Interviewer: How does a nanobody grip a site that mixes greasy side chains with arginines and glutamines? That is the problem posed by this NIPSNAP domain-containing protein from Pseudomonadota.

The target is: MIVEMRTYSLTPGSVSKWLRLYEEKGFPVHKEILGNLIGYFHTEIGDVNEVIHMWGYESFEDRQQRRAQLAKHADWQAFLADALPILQTQQIKILSCATFSPIR

The starting nanobody is: QVQLVESVGGLVQPGDSLRLSCAASGPNFDLQSFAWFRQVPGKEREFVSHINHRGKAFYADSVEGRFTISRDSAKRTVYLQMNTLAPEDTAAYYCAAVDPMSLTRVGLEDVDSWGQGTLVTVSS

Here is the predicted structure of the unmutated complex.
């Protein structure tokens, strides 16, 4: 299993707005298509205008196929129209699991 | 799904300029981000330039200052102006629709769809 970690920096003070928008309009289609949400977090101490979320995939090919399906989905595009104005930066890391990790 | 059609490339001399265009069909052109990649036979596709949905442009170090990416919402078209061409710029050039959430860095992992590619040859 590979893990994609996404870190979004948001407009200051917008984390609660982002989480409500995502839960209502983004999460249902995102979860249905990607399938394996590991966790969805926001920073409590540190860079407090951030959300961090992680998704598991069987392979890079599985990720590519699922993300291609997501990109063309009408509900996802509608979410993006509302979400993109709030987004300041995105960083991604593709991770391999250590053999001792409980998530592998 | 976004369909992408590149203009015809060409054979040019070192120091020449060439402008590529990419017609993008499909909904929501203004929410879409676009990139140009290029490929020399036997090598992997390499990033050339990216223009995000906010109109901000990014360039590979090898082309910065020589190439300019732009977009025209009325014509639903993306352009790559290539100035001061050198033999090292000889490649197949691909227009790509990329993940709008990728505001700055763009790699192969961010590409949603590809054009068919167009050959640019700079004589040596």
């Amino acid at each position: 299993m590979i893990v994609e970690m996404r870190t979004y920096s948001l407009t200051p003070g917008s984390v609660s707005k982002w989480l409500r928008l995502y839960e209502e309009k983004g999460f249902p289609v995102h979860k249905e298509i990607l399938g394996n949400l590991i966790g969805y977090f926001h920073t409590e101490i540190g860079d407090v205008n951030e959300v961090i979320h992680m998704w598991g995939y069987e392979s890079f090919e599985d990720r590519q196929q699922r993300r291609a399906q997501l990109a063309k989905h009408a509900d996802w595009q509608a979410f993006l129209a509302d979400a993109l104005p709030i987004l300041q930066t995105q960083q991604i890391k593709i991770l391999s699991c250590a053999t001792f990790s409980p998530i592998r | 799904q976004v369909q992408l059609v590149e203009s015809v490339g060409g054979l040019v001399q070192p120091g020449d300029s060439l402008r590529l265009s990419c017609a993008a069909s499909g909904p929501n052109f203004d929410l879409q981000s676009f990139a140009w990649f290029r490929q020399v036979p036997g090598k992997e596709r390499e990033f050339v330039s990216h223009i995000n949905h906010r109109g901000k442009a990014f360039y590979a170090d090898s082309v910065e200052g020589r190439f300019t990416i732009s977009r025209d919402s009325a014509k639903r078209t993306v352009y790559l102006q290539m100035n001061t061409l050198a033999p090292e710029d000889t490649a197949a050039y691909y227009c790509a629709a990329v993940d709008p959430m990728s505001l700055t860095r763009v790699g192969l992992e961010d590409v949603d769809s590809w054009g068919q590619g167009t050959l640019v040859t700079v004589s040596s």

Designer: It has to cover nonpolar surface without stranding polar groups. All structures and outcomes here are a model's predictions, not measurements. Numbering runs sequentially along each chain, without an antibody scheme. Each trial mutates the nanobody and is compared with the template, the best design so far.

Interviewer: What happens with D99P, P100S and R105Y, all in CDR3?

Designer: They come out far behind in the prediction. Asp99 forms salt bridges with the target's Arg6 and Arg67, Pro100 rests on its Leu84, and Arg105 grazes its Ile92. The variant cannot be placed reliably. Losing the acid is a plausible cause, but it isn't tested alone.

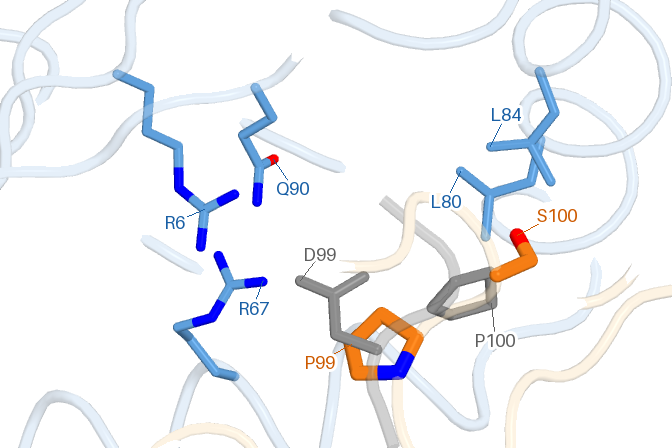
D99P and P100S are laid onto the earlier pose near Arg6, Arg67 and Leu84, with old side chains gray, new ones orange and target residues blue. These views use one predicted model apiece and draw its polar contacts as dashes; the text counts only contacts that most of the models share.

Interviewer: And P27L, in CDR1?

Designer: That mutation is expected to enhance affinity, and it enters the template. Pro27 has no lasting contact, and Leu27 only brushes the target's Gln77. So little contact hardly explains the gain; removing proline's backbone constraint may help the loop settle.

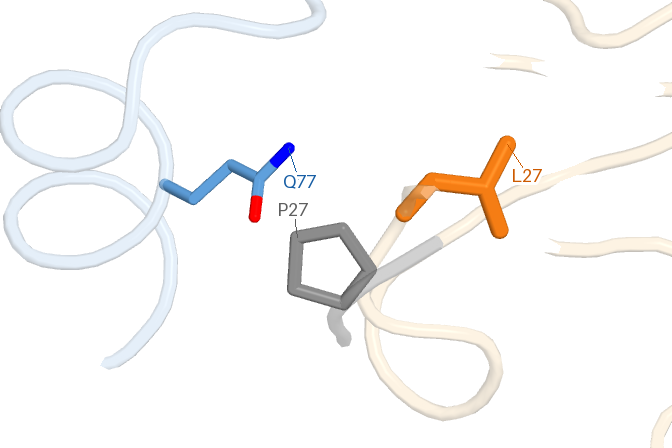
P27L is shown beside the target's Gln77, with the old binder laid onto the new pose.

Interviewer: What about L27F with D99N and P100V?

Designer: A large drop in affinity is expected, and the pose becomes uncertain. Asparagine resembles Asp99 in shape but lacks the charge that pairs with the target's arginines. Still, Leu27 and Pro100 go too, so the blame can't be assigned.

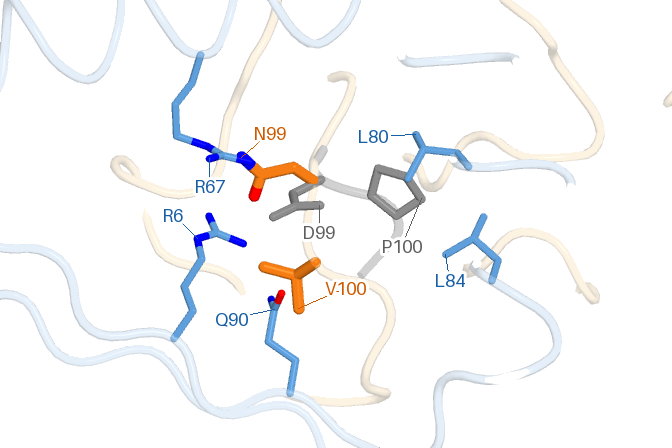
D99N and P100V are laid onto the earlier pose near the target's Arg6, Arg67 and Leu84.

Interviewer: How do M101F and D112T fare in CDR3?

Designer: The pair comes out ahead in the prediction and joins the template. Met101 lies against the target's Tyr8, Leu84 and Leu87, with a backbone hydrogen bond to Gln90. Phe101 trades that bond for packing on Gln90 and also reaches Trp18 and Leu80, so a ring seems to suit this hydrophobic patch. Thr112 keeps the aspartate's contact with the target's Ala71 but drops its backbone bond to Gln64. The nanobody's Asn28 also gains a backbone hydrogen bond to the target's Gln77, and Pro100 reaches Leu80. Neither mutation can take sole credit.

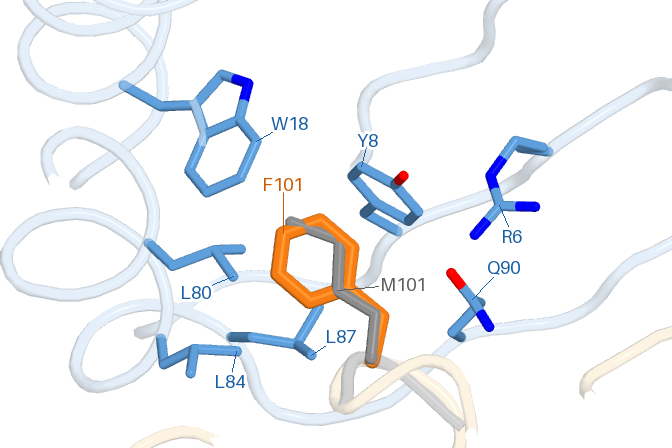
M101F is shown among the target's Tyr8, Trp18, Leu80, Leu84 and Leu87.

Interviewer: Suppose we combine L27T, P100Y and T112L.

Designer: That falls far behind in the prediction. Thr27 loses touch with the target. Tyr100 gives up the target's Leu84, packing on Ala71, Trp76 and Leu80 and hydrogen-bonding to Ala71's backbone. Leu112 shifts from Ala71 to Arg67 and a backbone bond with Gln64, while Asn28 loses its bond. The new contacts may come at the cost of the loops' fit.

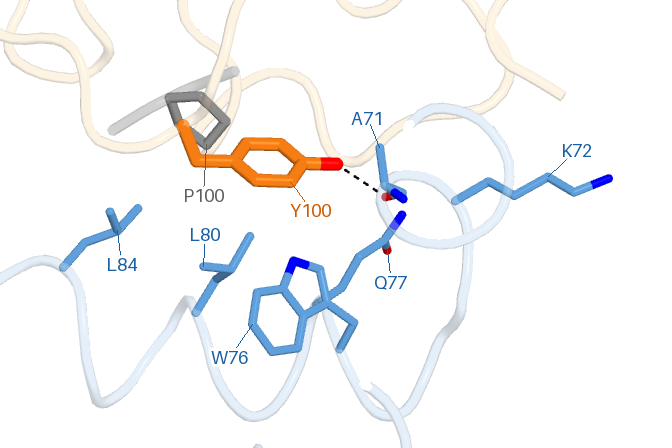
P100Y is shown near the target's Ala71, Trp76, Leu80 and Leu84.

Interviewer: And V111L with T112Y?

Designer: They are expected to reduce affinity sharply. Val111's backbone hydrogen-bonds to the target's Gln64, whereas Leu111 makes no stable contact. Tyr112 takes over that bond and lies on the target's Ala68 and Ala71, but Asn28 again loses its bond. The larger pair may displace the loop.

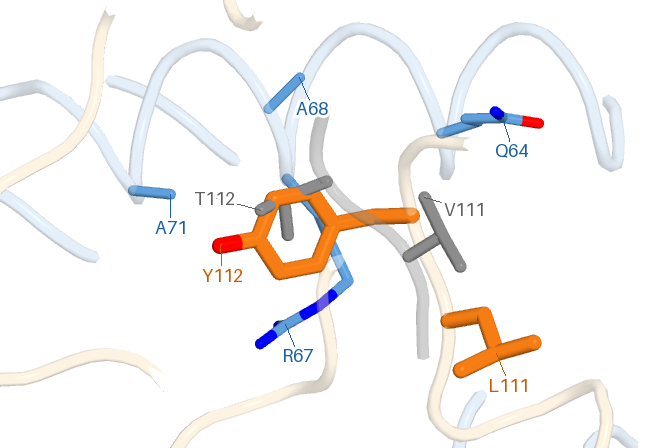
V111L and T112Y are shown beside the target's Gln64, Ala68 and Ala71.

Interviewer: What does T112V do alone?

Designer: It comes out behind in the prediction. Both side chains pack on the target's Ala71, so contacts don't explain it. Their shapes are alike, which suggests that threonine's hydroxyl is useful here.

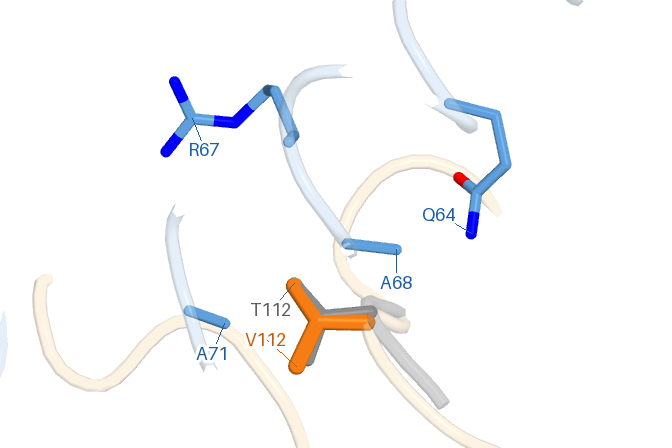
T112V is shown near the target's Gln64, Arg67, Ala68 and Ala71.

Interviewer: How about L27P and Q32L in CDR1?

Designer: Expect a large loss of affinity. Pro27 skims the target's Gln77 as leucine does, and position 32 has no regular partner either way. Asn28 swaps its backbone bond to Gln77 for another hydrogen bond there, Leu31 leaves the target's Leu84, and Leu103 gains its Gln88. A less favorable CDR1 shape is one possible reading.

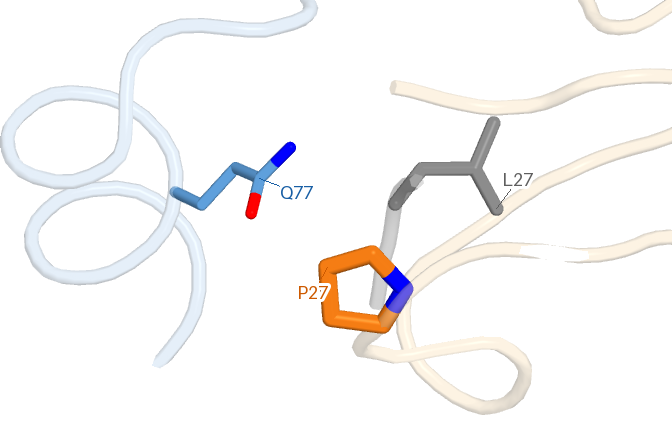
L27P is shown beside the target's Gln77.

Interviewer: What comes of G26N with V111H?

Designer: This trial lands far behind in the prediction, with no dependable pose. In the template, Gly26 just reaches the target's Gln77 and Val111 bonds to its Gln64. Losing glycine's flexibility or adding histidine's bulk could disturb either loop.

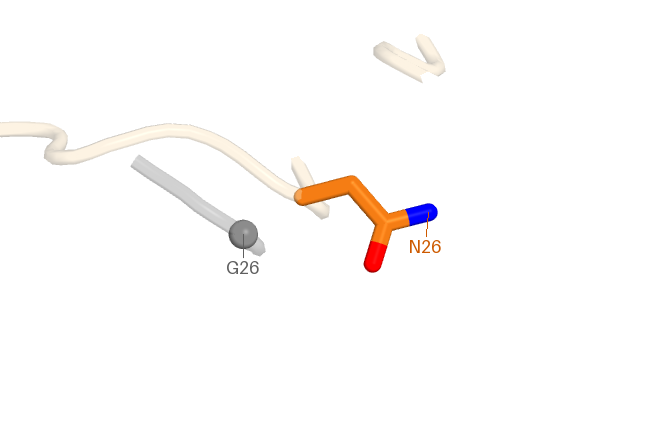
G26N is shown with no target residue close enough to draw.

Interviewer: And Q32N by itself?

Designer: It comes out about level in the prediction, so the template stays. Unlike glutamine, the shorter Asn32 hydrogen-bonds to the target's Gln77. Leu103 picks up the target's Gln88 while Leu31 loses its Leu84, and these changes may cancel.

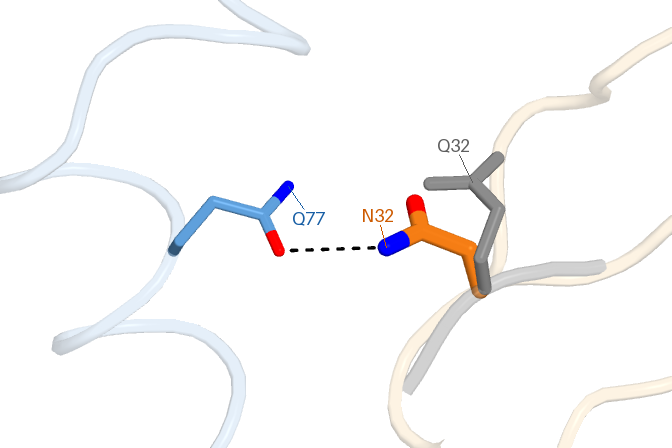
Q32N is shown beside the target's Gln77.

Interviewer: What about N28Y and F101Y?

Designer: They are expected to reduce affinity greatly, and no convincing pose emerges. Tyr101 would bring a hydroxyl into the target's greasy patch, where it might lack a partner. Replacing Asn28, whose backbone bonds to the target's Gln77, could equally be responsible.

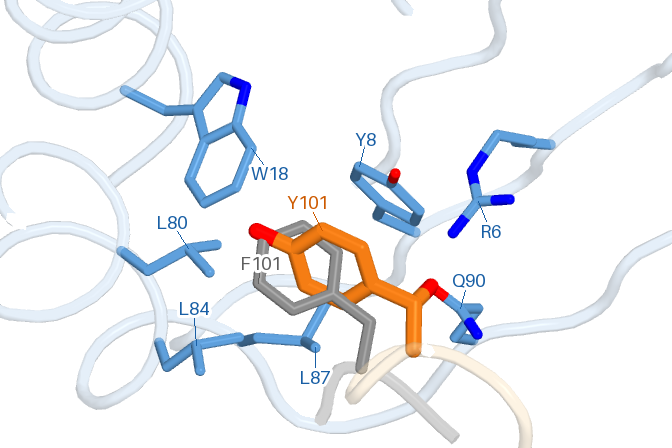
F101Y is shown with the target's Tyr8, Trp18, Leu80, Leu84 and Leu87.

Interviewer: Take L31R, L103V and D110N.

Designer: Together they trail far behind in the prediction, without a trustworthy pose. Leu31 covers the target's Leu80, Ala81 and Leu84, a surface that probably suits a charge poorly. Valine also shortens Leu103, which leans on the target's Leu87, while Asp110 has only a glancing contact with its Ile92.

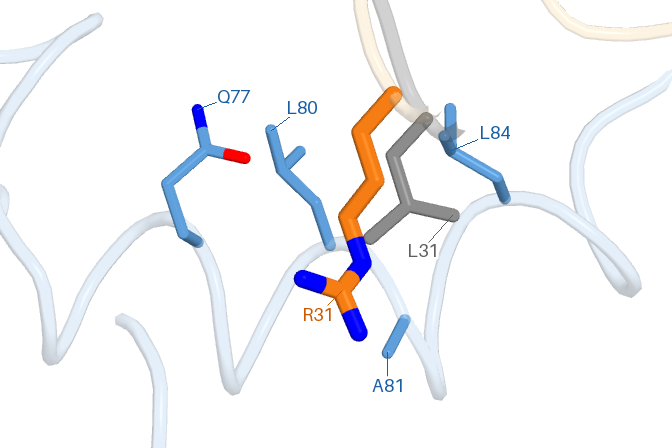
L31R is shown with the target's Leu80, Ala81 and Leu84.

Interviewer: And R54Q in CDR2, with D99S and S102Y?

Designer: Affinity is expected to fall steeply, and the placement is unresolved. Arg54 hydrogen-bonds to the backbone of the target's Leu84 and Leu87, Asp99 pairs with its arginines, and Ser102 bonds to its Gln90. Replacing these polar anchors together hides which matters most.

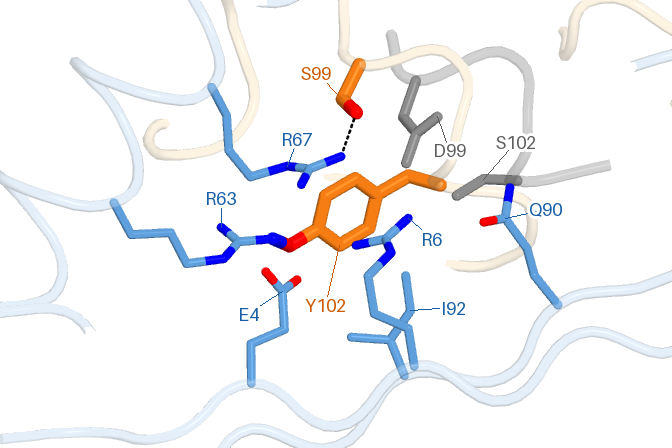
D99S and S102Y are shown near the target's Arg6, Arg67, Gln90 and Ile92.

Interviewer: What if Q32N is paired with S102I?

Designer: This pair is expected to enhance affinity, and both mutations enter the template. Asn32 again bonds to the target's Gln77. Ile102 gives up serine's hydrogen bond and packs on Gln90 and Ile92 in the target's strand. Since Q32N alone is neutral, that nonpolar contact probably drives the gain. Phe101 also shifts from the target's Trp18 and Gln90 to Trp76 and Ala83, and Leu31 loses Leu84.

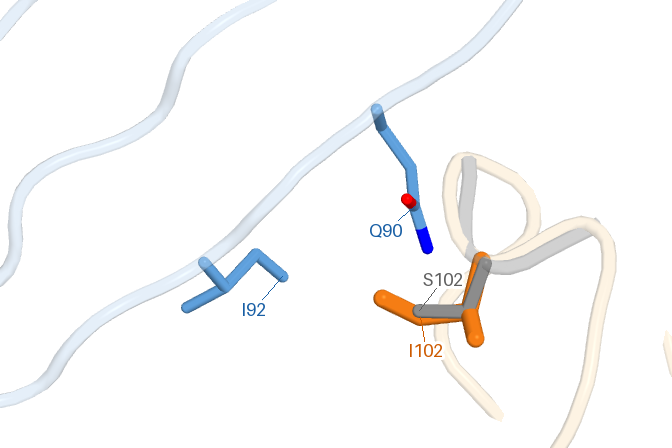
S102I is shown against the target's Gln90 and Ile92.

Interviewer: What happens on restoring the starting residues with F101M and T112D?

Designer: The reversal comes out behind in the prediction. Met101 touches the target's Trp18 but loses Trp76 and Ala83, while Asp112 stays on its Ala71. Asn28 loses its backbone bond, and Leu31 slips off the target's Leu80. This supports Phe101 and Thr112 as a pair without separating them.

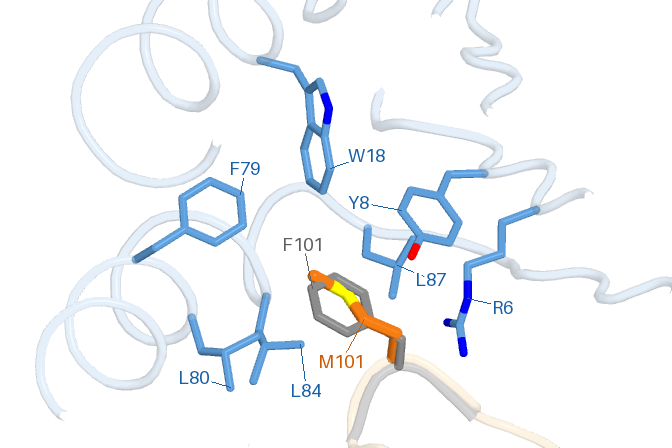
F101M is shown among the target's Tyr8, Trp18, Leu80, Leu84 and Leu87.

Interviewer: How about L31Y, G55V and E109F, one in each CDR?

Designer: They come out ahead in the prediction and are carried into the template. Leu31 touches the target's Leu80 and Ala81; Tyr31 extends across Leu84 and Pro85 too. Phe109 keeps glutamate's backbone bond to the target's Arg63 and adds packing on Phe60. Position 55 makes no consistent contact as glycine or valine, and Phe101 loses the target's Ala83. The rings plausibly help by covering nonpolar helix surface, though neither is tested alone.

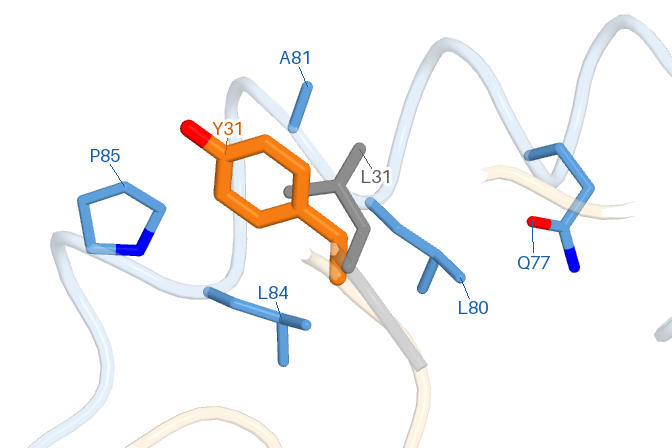
L31Y is shown against the target's Leu80, Ala81, Leu84 and Pro85.

Interviewer: And Y31W with P100R?

Designer: A large reduction in affinity is expected, with no secure pose. Tryptophan may fit Tyr31's place on the helix poorly. Alternatively, arginine may be unwelcome where compact Pro100 meets the target's Leu80 and Leu84.

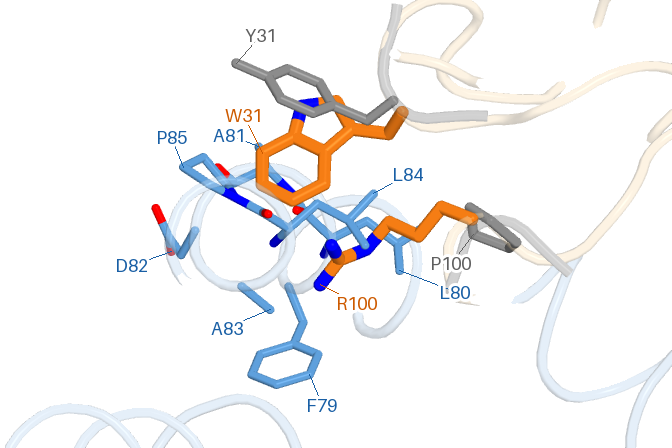
Y31W and P100R are laid onto the earlier pose near the target's Leu80, Ala81, Leu84 and Pro85.

Interviewer: What about Y31F, P100Y and I102L?

Designer: They end up far behind in the prediction, again without a reliable placement. Phe31 drops a hydroxyl, and Leu102 reshapes the side chain facing the target's Gln90 and Ile92. Tyr100 is the most drastic change. Every trial replacing Pro100 fares badly, although each includes other mutations.

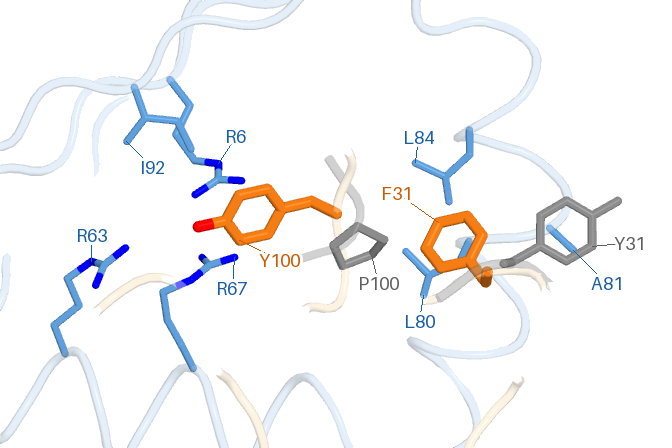
Y31F and P100Y are laid onto the earlier pose near the target's Leu80, Ala81 and Leu84.

Interviewer: Which design is best overall?

Designer: The template carrying P27L, L31Y, Q32N, G55V, M101F, S102I, E109F and D112T. It comes out far ahead of the start in the prediction, with a confidently modelled interface.

Its sequence is: QVQLVESVGGLVQPGDSLRLSCAASGLNFDYNSFAWFRQVPGKEREFVSHINHRVKAFYADSVEGRFTISRDSAKRTVYLQMNTLAPEDTAAYYCAAVDPFILTRVGLFDVTSWGQGTLVTVSS

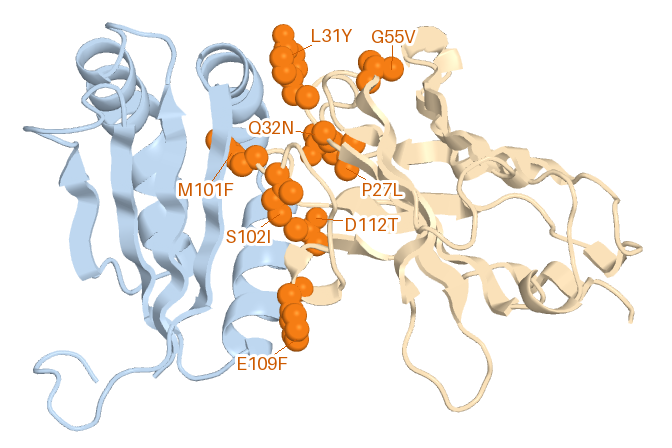
The final complex has the target pale blue, the binder pale orange and side chains that differ from the start as orange spheres.

Interviewer: So what does this target want from a binder?

Designer: The predictions favor broad nonpolar coverage around the target's Leu80, Leu84 and Leu87, supplied by the nanobody's Tyr31, Pro100, Phe101 and Leu103. Beside that core, they favor a branched hydrophobe at 102 against the target's strand, and the best design has a ring at 109 on its Phe60.

The favored designs keep their polar anchors: acidic Asp99 for the target's Arg6 and Arg67, Arg54 for its exposed backbone, and backbone bonds from Asn28, Phe109 and Val111. The predictions also prefer leucine to proline at 27, and threonine to valine at 112.

They argue against removing the acid at 99, replacing Pro100, putting charge or extra polarity into the greasy patch, and enlarging 111 and 112, though these warnings rest on combined mutations. Added contacts alone are no guarantee of higher predicted affinity.